Engineer: The target is a Nudix hydrolase domain-containing protein from Mesotoga, possibly just one domain: MKVEFYERCQIEDKKLMYAVVVSNYRGSWLFVRHKARTTWEIPGGRREYDEPIIETAHRELFEETGALKYVLTEVCDYSVTGDSPDYGRVYFAEIAELGQLPSFEIAARTLSTNLPDQMTYPDIQSQIFEKVLAIRERGHLF

The starting nanobody, numbered sequentially along its chain: QVQLVESGGGLVQAEGSLRLSCLVSGDVFFIFIMGWYRQAPGKQREFVARIFLNDDTDYADSVRGRFTISKDNSKKTLYLQMGSLQPEDTAVYYCRLKGRKIYWGQGTQVTVSS

The predicted pose of the binder on its target:
Amino acid sequence: MKVEFYERCQIEDKKLMYAVVVSNYRGSWLFVRHKARTTWEIPGGRREYDEPIIETAHRELFEETGALKYVLTEVCDYSVTGDSPDYGRVYFAEIAELGQLPSFEIAARTLSTNLPDQMTYPDIQSQIFEKVLAIRERGHLF
Amino acid sequence: QVQLVESGGGLVQAEGSLRLSCLVSGDVFFIFIMGWYRQAPGKQREFVARIFLNDDTDYADSVRGRFTISKDNSKKTLYLQMGSLQPEDTAVYYCRLKGRKIYWGQGTQVTVSS
Repeated sequence: MKVEFYERCQIEDKKLMYAVVVSNYRGSWLFVRHKARTTWEIPGGRREYDEPIIETAHRELFEETGALKYVLTEVCDYSVTGDSPDYGRVYFAEIAELGQLPSFEIAARTLSTNLPDQMTYPDIQSQIFEKVLAIRERGHLF
Repeated sequence: QVQLVESGGGLVQAEGSLRLSCLVSGDVFFIFIMGWYRQAPGKQREFVARIFLNDDTDYADSVRGRFTISKDNSKKTLYLQMGSLQPEDTAVYYCRLKGRKIYWGQGTQVTVSS
């Protein structure tokens, strides 16, 4: 499965189906585990009906991590090729205050220095994570 | 039960200012987004401004630079400071909260005379 990356804000909002929020808390990366799964993933989720993608990003960040104070930055857009391209927007969240994990779809959250070993979509999410790291190393996103 | 009560509307001359308030009563759990919408006669309800959990704000292009959204969590109140008002801003203004559910106020009339 091929992931393609685009400059931030290049894909029209109406085409974006997902928000992915690569999240950092006190120098560690935050990953979440869905109640129905045994694997880890980057916080994020699907756009809801009539929701601009920036609302999806804020909503999914809170629902999945419990973040209360944070800076949210647009990083890039991506697509995943298949029968029909799915588009998403990648955000970076620098979290200052992390509350209790809300009682929604997430069973656990974890802090890690790198990607966890068992990712839900390891090929796609590893590429997204590495893209954010590469952009961060080139300069002034964060 | 959650209830939203808008106030601060009224009649104002062009270039004037108004401050709308939205008092939230009841226990509203996990509010992610608070905002203002408006509906002019014969038009669909349109987005005006929103404020997110992290205090980021977003505005419609037609009001950017003239309106300021803010909140006071201790008073359970959302505000819209409206400056440089024009006749085109005439509408019923609604408070909206988005949490597990979407909540709407009953609206407050703003009329801007020329």

Analyst: Every structure and binding effect here is computed, not measured.

Engineer: The binder's Asn54, in CDR2, rests against target Tyr70 and hydrogen-bonds to its backbone. Does p.Asn54His tighten or loosen binding?

Analyst: Loosens it greatly, by the look of the prediction. The mutant has no reliable pose. A rigid imidazole may be unable to put a hydrogen-bonding group where the short amide does.

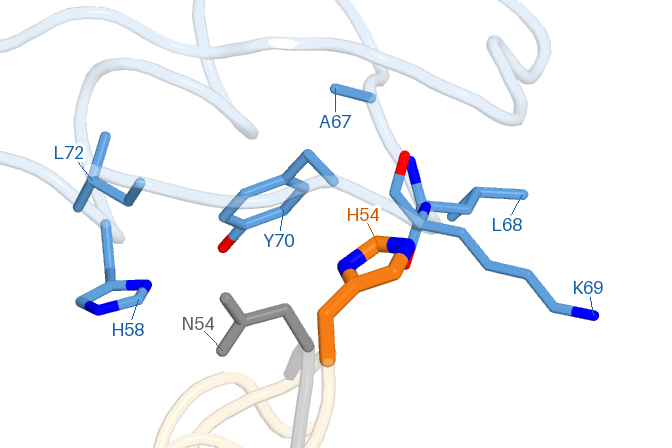
Close-up of p.Asn54His laid onto the baseline pose, with the old side chain gray, the new one orange and target residues, including His58, Leu68 and Tyr70, blue. Only one of the repeated predictions is pictured each time, with dashes for its possible hydrogen bonds; the text counts only contacts that most of the models share.

Engineer: Binder Phe52, also in CDR2, lies against Ile54, Glu55 and His58 on a target helix. With p.Arg in its place, that is p.Phe52Arg, would binding suffer?

Analyst: Yes, predicted binding suffers badly, and the docking becomes uncertain. Although target Glu55 offers an opposite charge, a flexible arginine probably covers this helix face less well than a flat ring.

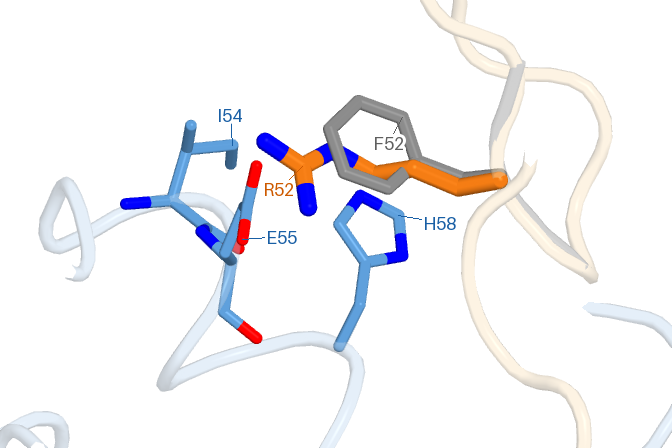
The p.Phe52Arg mutation laid onto the baseline pose, with target Ile54, Glu55 and His58.

Engineer: Back to binder Asn54 and its hydrogen bond to target Tyr70. Is p.Asn54Gln bad news for binding?

Analyst: Yes, very bad news in the prediction, with no dependable pose. Glutamine keeps the amide but adds a methylene, so reach seems to matter as well as chemistry.

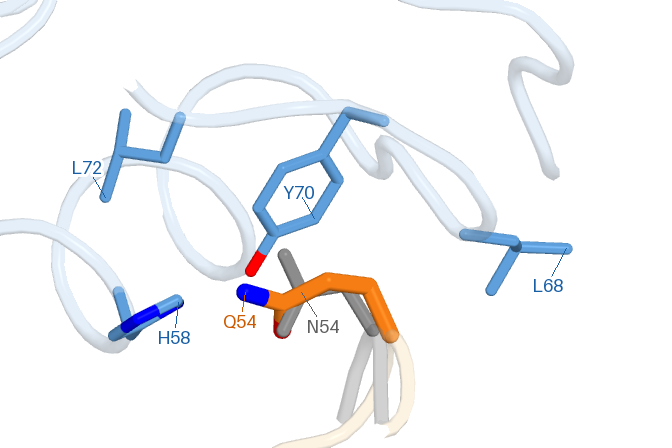
The p.Asn54Gln mutation with target His58, Leu68, Tyr70 and Leu72.

Engineer: In the binder's CDR2, Arg50 forms a salt bridge with target Glu55, Leu53 contacts target Phe62 and Leu68, and Asp56 grazes target His58. Are p.Arg50Val, p.Leu53Phe and p.Asp56Arg together an upgrade on the baseline?

Analyst: No, a large predicted downgrade, without a trustworthy pose. Valine cannot form that salt bridge and phenylalanine might crowd its neighbors, but no single mutation can be blamed.

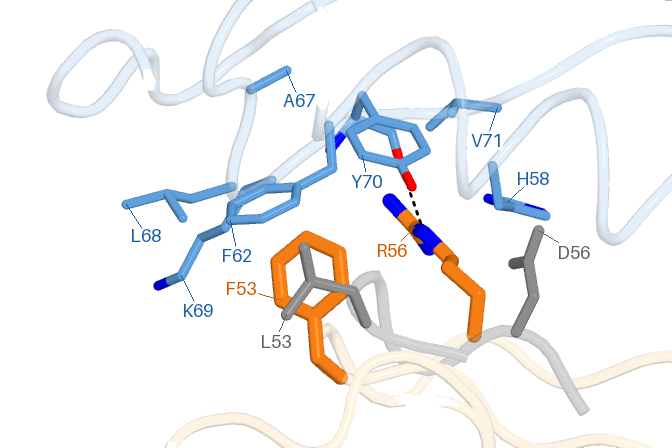
The p.Leu53Phe and p.Asp56Arg mutations with target residues including His58, Phe62, Leu68 and Tyr70.

Engineer: In the binder's CDR1, Val28 has no stable target contact, while Phe30 touches target Phe62 and Phe104. Binder Leu53 still meets target Phe62 and Leu68. Should I worry that p.Val28Thr, p.Phe30Thr and p.Leu53Ile might wreck binding?

Analyst: No, they are predicted to enhance it, and this mutant becomes the baseline. Thr28 stays off the target, Thr30 keeps only Phe104, and Ile53 adds target Tyr70 to leucine's contacts. Binder Phe32 leaves target Glu63, while Arg100 in CDR3 gains salt bridges to target Glu63 and Glu105. That charge pairing may help, though the credit cannot be divided among the mutations.

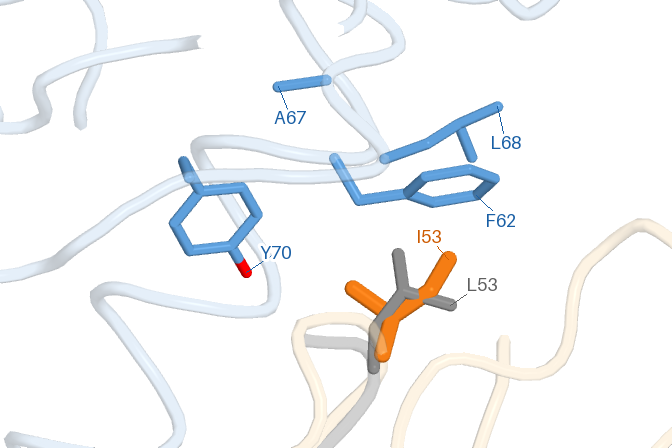
The p.Leu53Ile mutation with target Phe62, Ala67, Leu68 and Tyr70.

Engineer: Consider p.Arg100Leu. Besides those salt bridges, binder Arg100 leans on target Phe104. Does the mutation raise, lower or preserve binding?

Analyst: Lowers it, in the model. Leucine retains the Phe104 contact but cannot pair with the glutamates. A new salt bridge from binder Arg96 to target Glu55 does not compensate, suggesting that this acidic patch wants a positive charge.

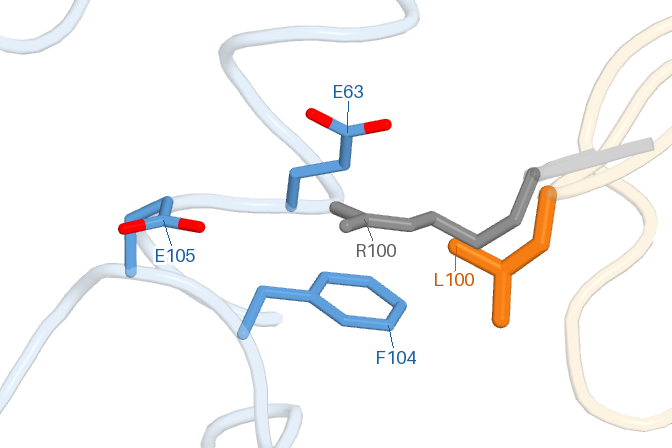
The p.Arg100Leu mutation with target Glu63, Phe104 and Glu105.

Engineer: Binder Phe29, in CDR1, only brushes target Phe62. With p.Phe29Gln, is binding tightened or loosened?

Analyst: Seemingly neither, as computed, so the baseline stays. Glutamine is just as peripheral, and binder Arg96 again pairs with target Glu55. The ring probably contributes little from so marginal a position.

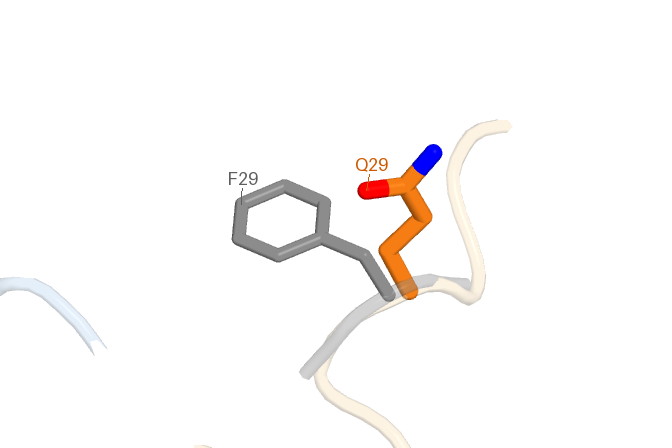
The p.Phe29Gln mutation, with no target residue close enough to draw.

Engineer: If p.Phe52Ser replaced the binder ring lying on target Ile54, Glu55 and His58, would binding suffer?

Analyst: Yes, severely, according to the prediction, and no clear pose emerges. Serine is small and polar, so it presumably leaves that surface uncovered. Like arginine, it lacks phenylalanine's broad nonpolar face.

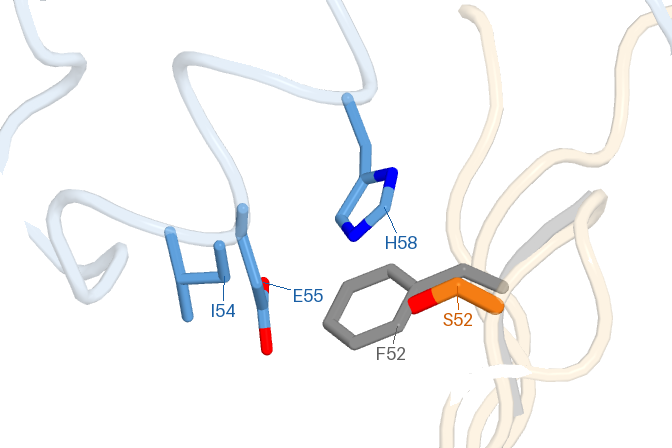
The p.Phe52Ser mutation with target Ile54, Glu55 and His58.

Engineer: Binder Phe29 skims target Phe62, and binder Ile53 contacts target Phe62, Leu68 and Tyr70. Lys98, in CDR3, pairs with target Glu51 and Glu55. Are p.Phe29Tyr, p.Ile53Leu and p.Lys98Arg bad news?

Analyst: No, neither good nor bad for predicted binding, and they are not kept. Tyr29 remains marginal and Leu53 loses Tyr70. Arg98 pairs with target Glu48 and Glu51, near the like charge of target Arg59, while binder Arg100 loses its salt bridges. Gains and losses may cancel.

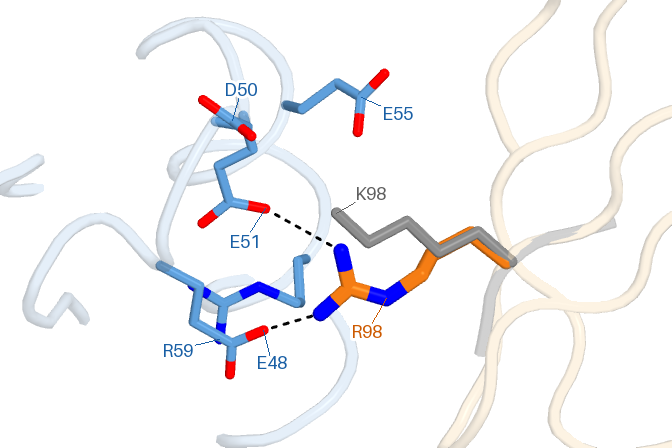
The p.Lys98Arg mutation with target Glu48, Asp50, Glu51, Glu55 and Arg59.

Engineer: Binder Thr30 touches target Phe104, binder Arg50 pairs with target Glu55, and binder Arg100 engages target Glu63, Phe104 and Glu105. Do p.Thr30Ile, p.Arg50Met and p.Arg100Tyr make an upgrade?

Analyst: No, a steep downgrade in the model. Ile30 adds target Phe62, while Met50 and Tyr100 keep contact with Glu55 and Phe104, respectively, but form no salt bridges. Binder Lys98 loses its own too, and Ile53 leaves target Tyr70, although Arg96 picks up Glu55. Stripping positive charge from opposite an acidic surface is the likely cost, but the mutations are not separated.

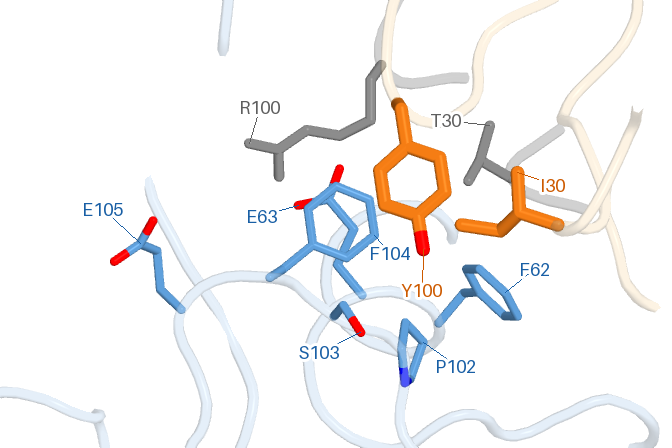
The p.Arg100Tyr and p.Thr30Ile mutations with target residues including Phe62, Glu63, Phe104 and Glu105.

Engineer: Binder Ile53 sits against target Phe62, Leu68 and Tyr70. I'm worried p.Ile53Val might wreck binding. Should I be?

Analyst: No, the model expects an improvement, and this is the new baseline. Valine keeps only Leu68. Binder Ile31 now meets target Phe62, Ile33 gains target Arg59, and Arg96 pairs with target Glu55. Meanwhile, binder Thr30 leaves target Phe104, and Phe32 leaves target Arg59 and Phe62. The smaller side chain may let the loops settle more comfortably.

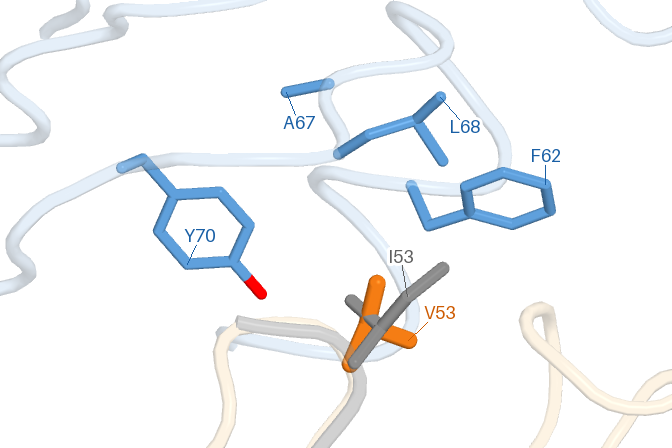
The p.Ile53Val mutation with target Phe62, Ala67, Leu68 and Tyr70.

Engineer: Binder Asn54 hydrogen-bonds to target Tyr70. In CDR3, Arg96 pairs with target Glu55, and Lys98 now with target Glu48. Do p.Asn54Leu, p.Arg96Asn and p.Lys98Ser raise, lower or preserve binding?

Analyst: They lower predicted binding sharply, leaving no convincing pose. Leucine's side chain cannot hydrogen-bond, and the other replacements remove positive charges. Any of these could be responsible.

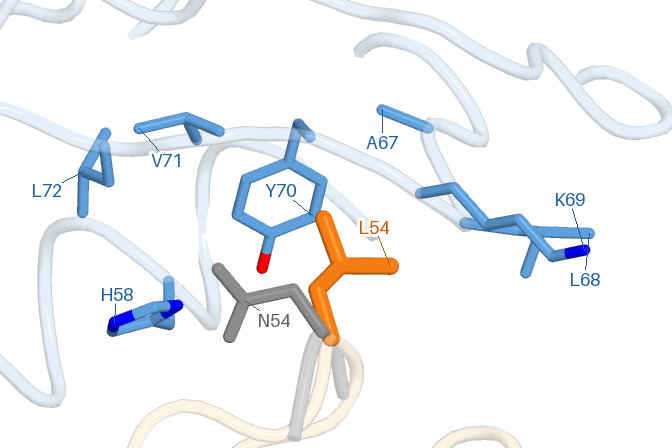
The p.Asn54Leu mutation laid onto the baseline pose, with target residues including His58, Leu68, Tyr70 and Leu72.

Engineer: Binder Ile102, in CDR3, makes no lasting contact with the target. Does p.Ile102Thr tighten or loosen binding?

Analyst: Tightens it, going by the prediction, so the baseline takes this mutation. Thr102 also stays off the target, though binder Arg100 now nestles against target Glu63. An effect on loop shape is possible, but the contacts do not really explain the gain.

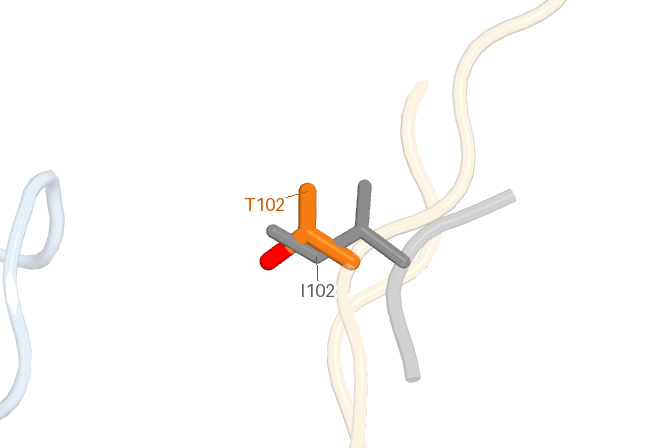
The p.Ile102Thr mutation, with no target residue near enough to show.

Engineer: Binder Ile33, in CDR1, contacts target Glu55 and Arg59. Binder Asn54 holds target Tyr70, and Gly99, in CDR3, grazes target Arg59 and Glu63. Would binding suffer with p.Ile33Leu, p.Asn54Tyr and p.Gly99Ile?

Analyst: Yes, heavily, as modelled, and the pose becomes unreliable. Tyrosine is far bulkier than asparagine, and isoleucine restricts a backbone that glycine leaves flexible. The result fits the earlier losses at binder position 54 without isolating that mutation.

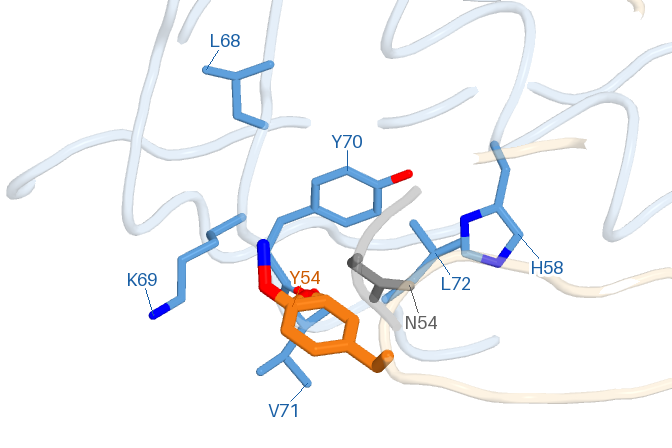
The p.Asn54Tyr mutation with target residues including His58, Leu68, Tyr70 and Leu72.

Engineer: Is p.Phe52Trp, at the binder ring covering target Ile54, Glu55 and His58, bad news for binding?

Analyst: Yes, the predicted loss is large. Tryptophan touches the same residues, but binder Ile33 loses target Arg59, and binder Arg50 no longer lies snugly against Glu55. The larger ring may disturb its neighbors. Together with arginine and serine, this suggests that the site needs both phenylalanine's character and its size.

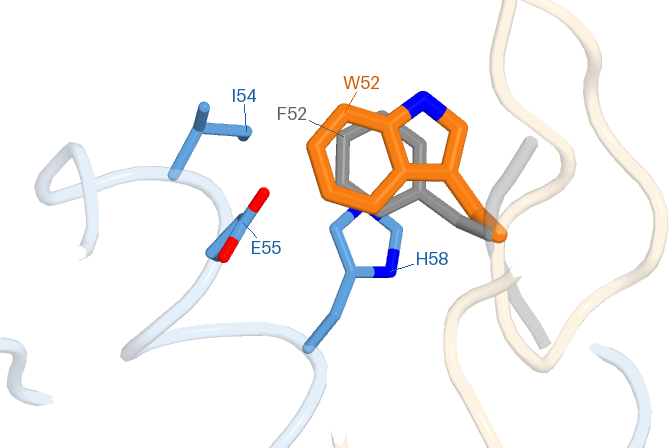
The p.Phe52Trp mutation with target Ile54, Glu55 and His58.

Engineer: Binder Arg50 lies along target Glu55 and forms a salt bridge with it. Is p.Arg50Leu an upgrade on the baseline?

Analyst: No, it is a major predicted downgrade. Leucine touches target Pro52 and Glu55 without the salt bridge. Binder Tyr37 gains a hydrogen bond to Glu55, Phe47 reaches Pro52, and Val53 meets target Phe62, but Arg100 loses target Glu63 and Glu105. Arg50's charge probably anchors the arrangement, consistent with the mutants carrying valine or methionine there.

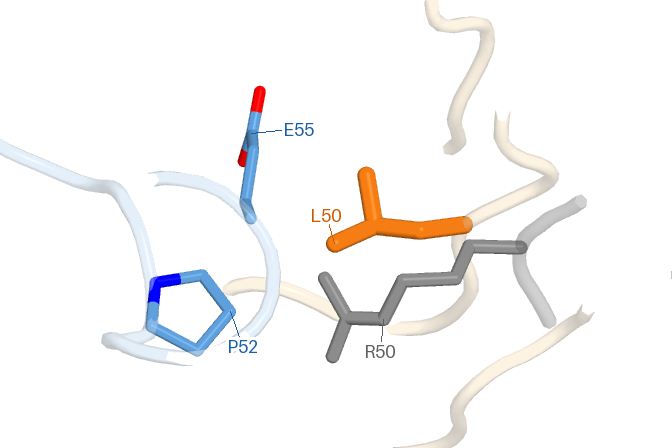
The p.Arg50Leu mutation with target Pro52 and Glu55.

Engineer: Binder Ile33 rests on target Glu55 and Arg59. Should I worry about p.Ile33Leu on its own?

Analyst: Yes, binding is predicted to worsen. Leucine keeps Glu55 but loses Arg59, and binder Arg100 fits less closely against target Glu63. These side chains are isomers, so isoleucine's branch near the backbone probably suits this spot better.

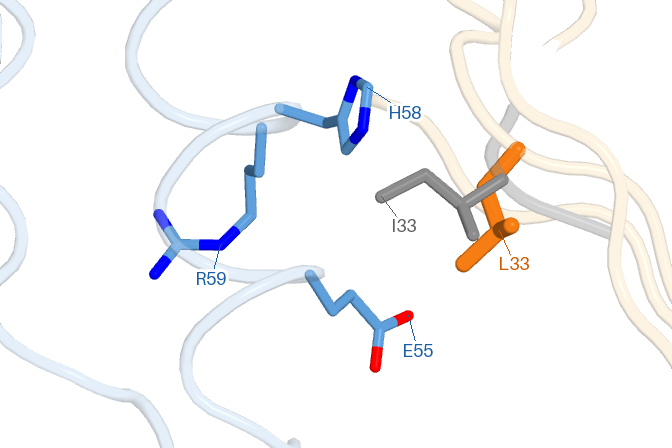
The p.Ile33Leu mutation with target Glu55, His58 and Arg59.

Engineer: Which design comes out best overall?

Analyst: The one carrying p.Val28Thr, p.Phe30Thr, p.Leu53Val and p.Ile102Thr. Its modelled interface is confident, and its predicted binding is far better than the starting design's: QVQLVESGGGLVQAEGSLRLSCLVSGDTFTIFIMGWYRQAPGKQREFVARIFVNDDTDYADSVRGRFTISKDNSKKTLYLQMGSLQPEDTAVYYCRLKGRKTYWGQGTQVTVSS

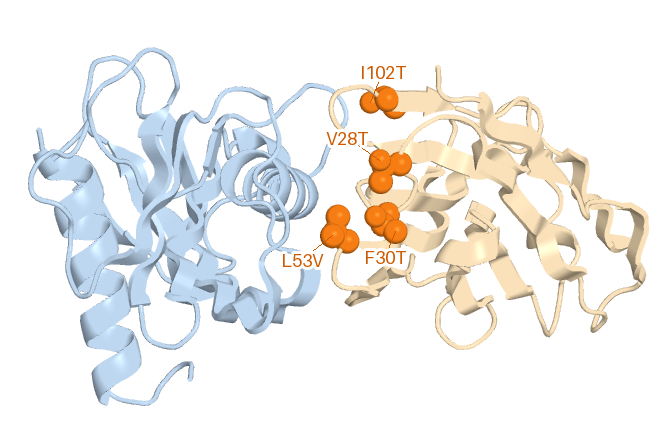
The final complex, with the target pale blue, the binder pale orange and side chains that differ from the start as orange spheres.

Engineer: What does this target want from a binder?

Analyst: The predictions favor a close fit along its helix, supported by positive charges. On the binder, that means phenylalanine at 52 against target Ile54, Glu55 and His58, isoleucine at 33 against target Glu55 and Arg59, and asparagine at 54 for the backbone of target Tyr70. Position 53 does best with a small valine, which leaves binder Ile31 touching target Phe62.

For the charges, they favor binder Arg50 opposite target Glu55, and binder Arg100 against target Glu63, Glu105 and Phe104. Binder Arg96 also reaches target Glu55 and the backbone of Asp50, and binder Lys98 pairs with target Glu48, though neither is changed alone. Away from the contacts, binder position 29 appears tolerant and 102 prefers threonine to isoleucine.

The predictions argue against trading the binder's salt-bridging arginines for nonpolar residues, resizing Phe52 or replacing Asn54. Even a conservative swap can cost predicted binding at these closely fitted positions.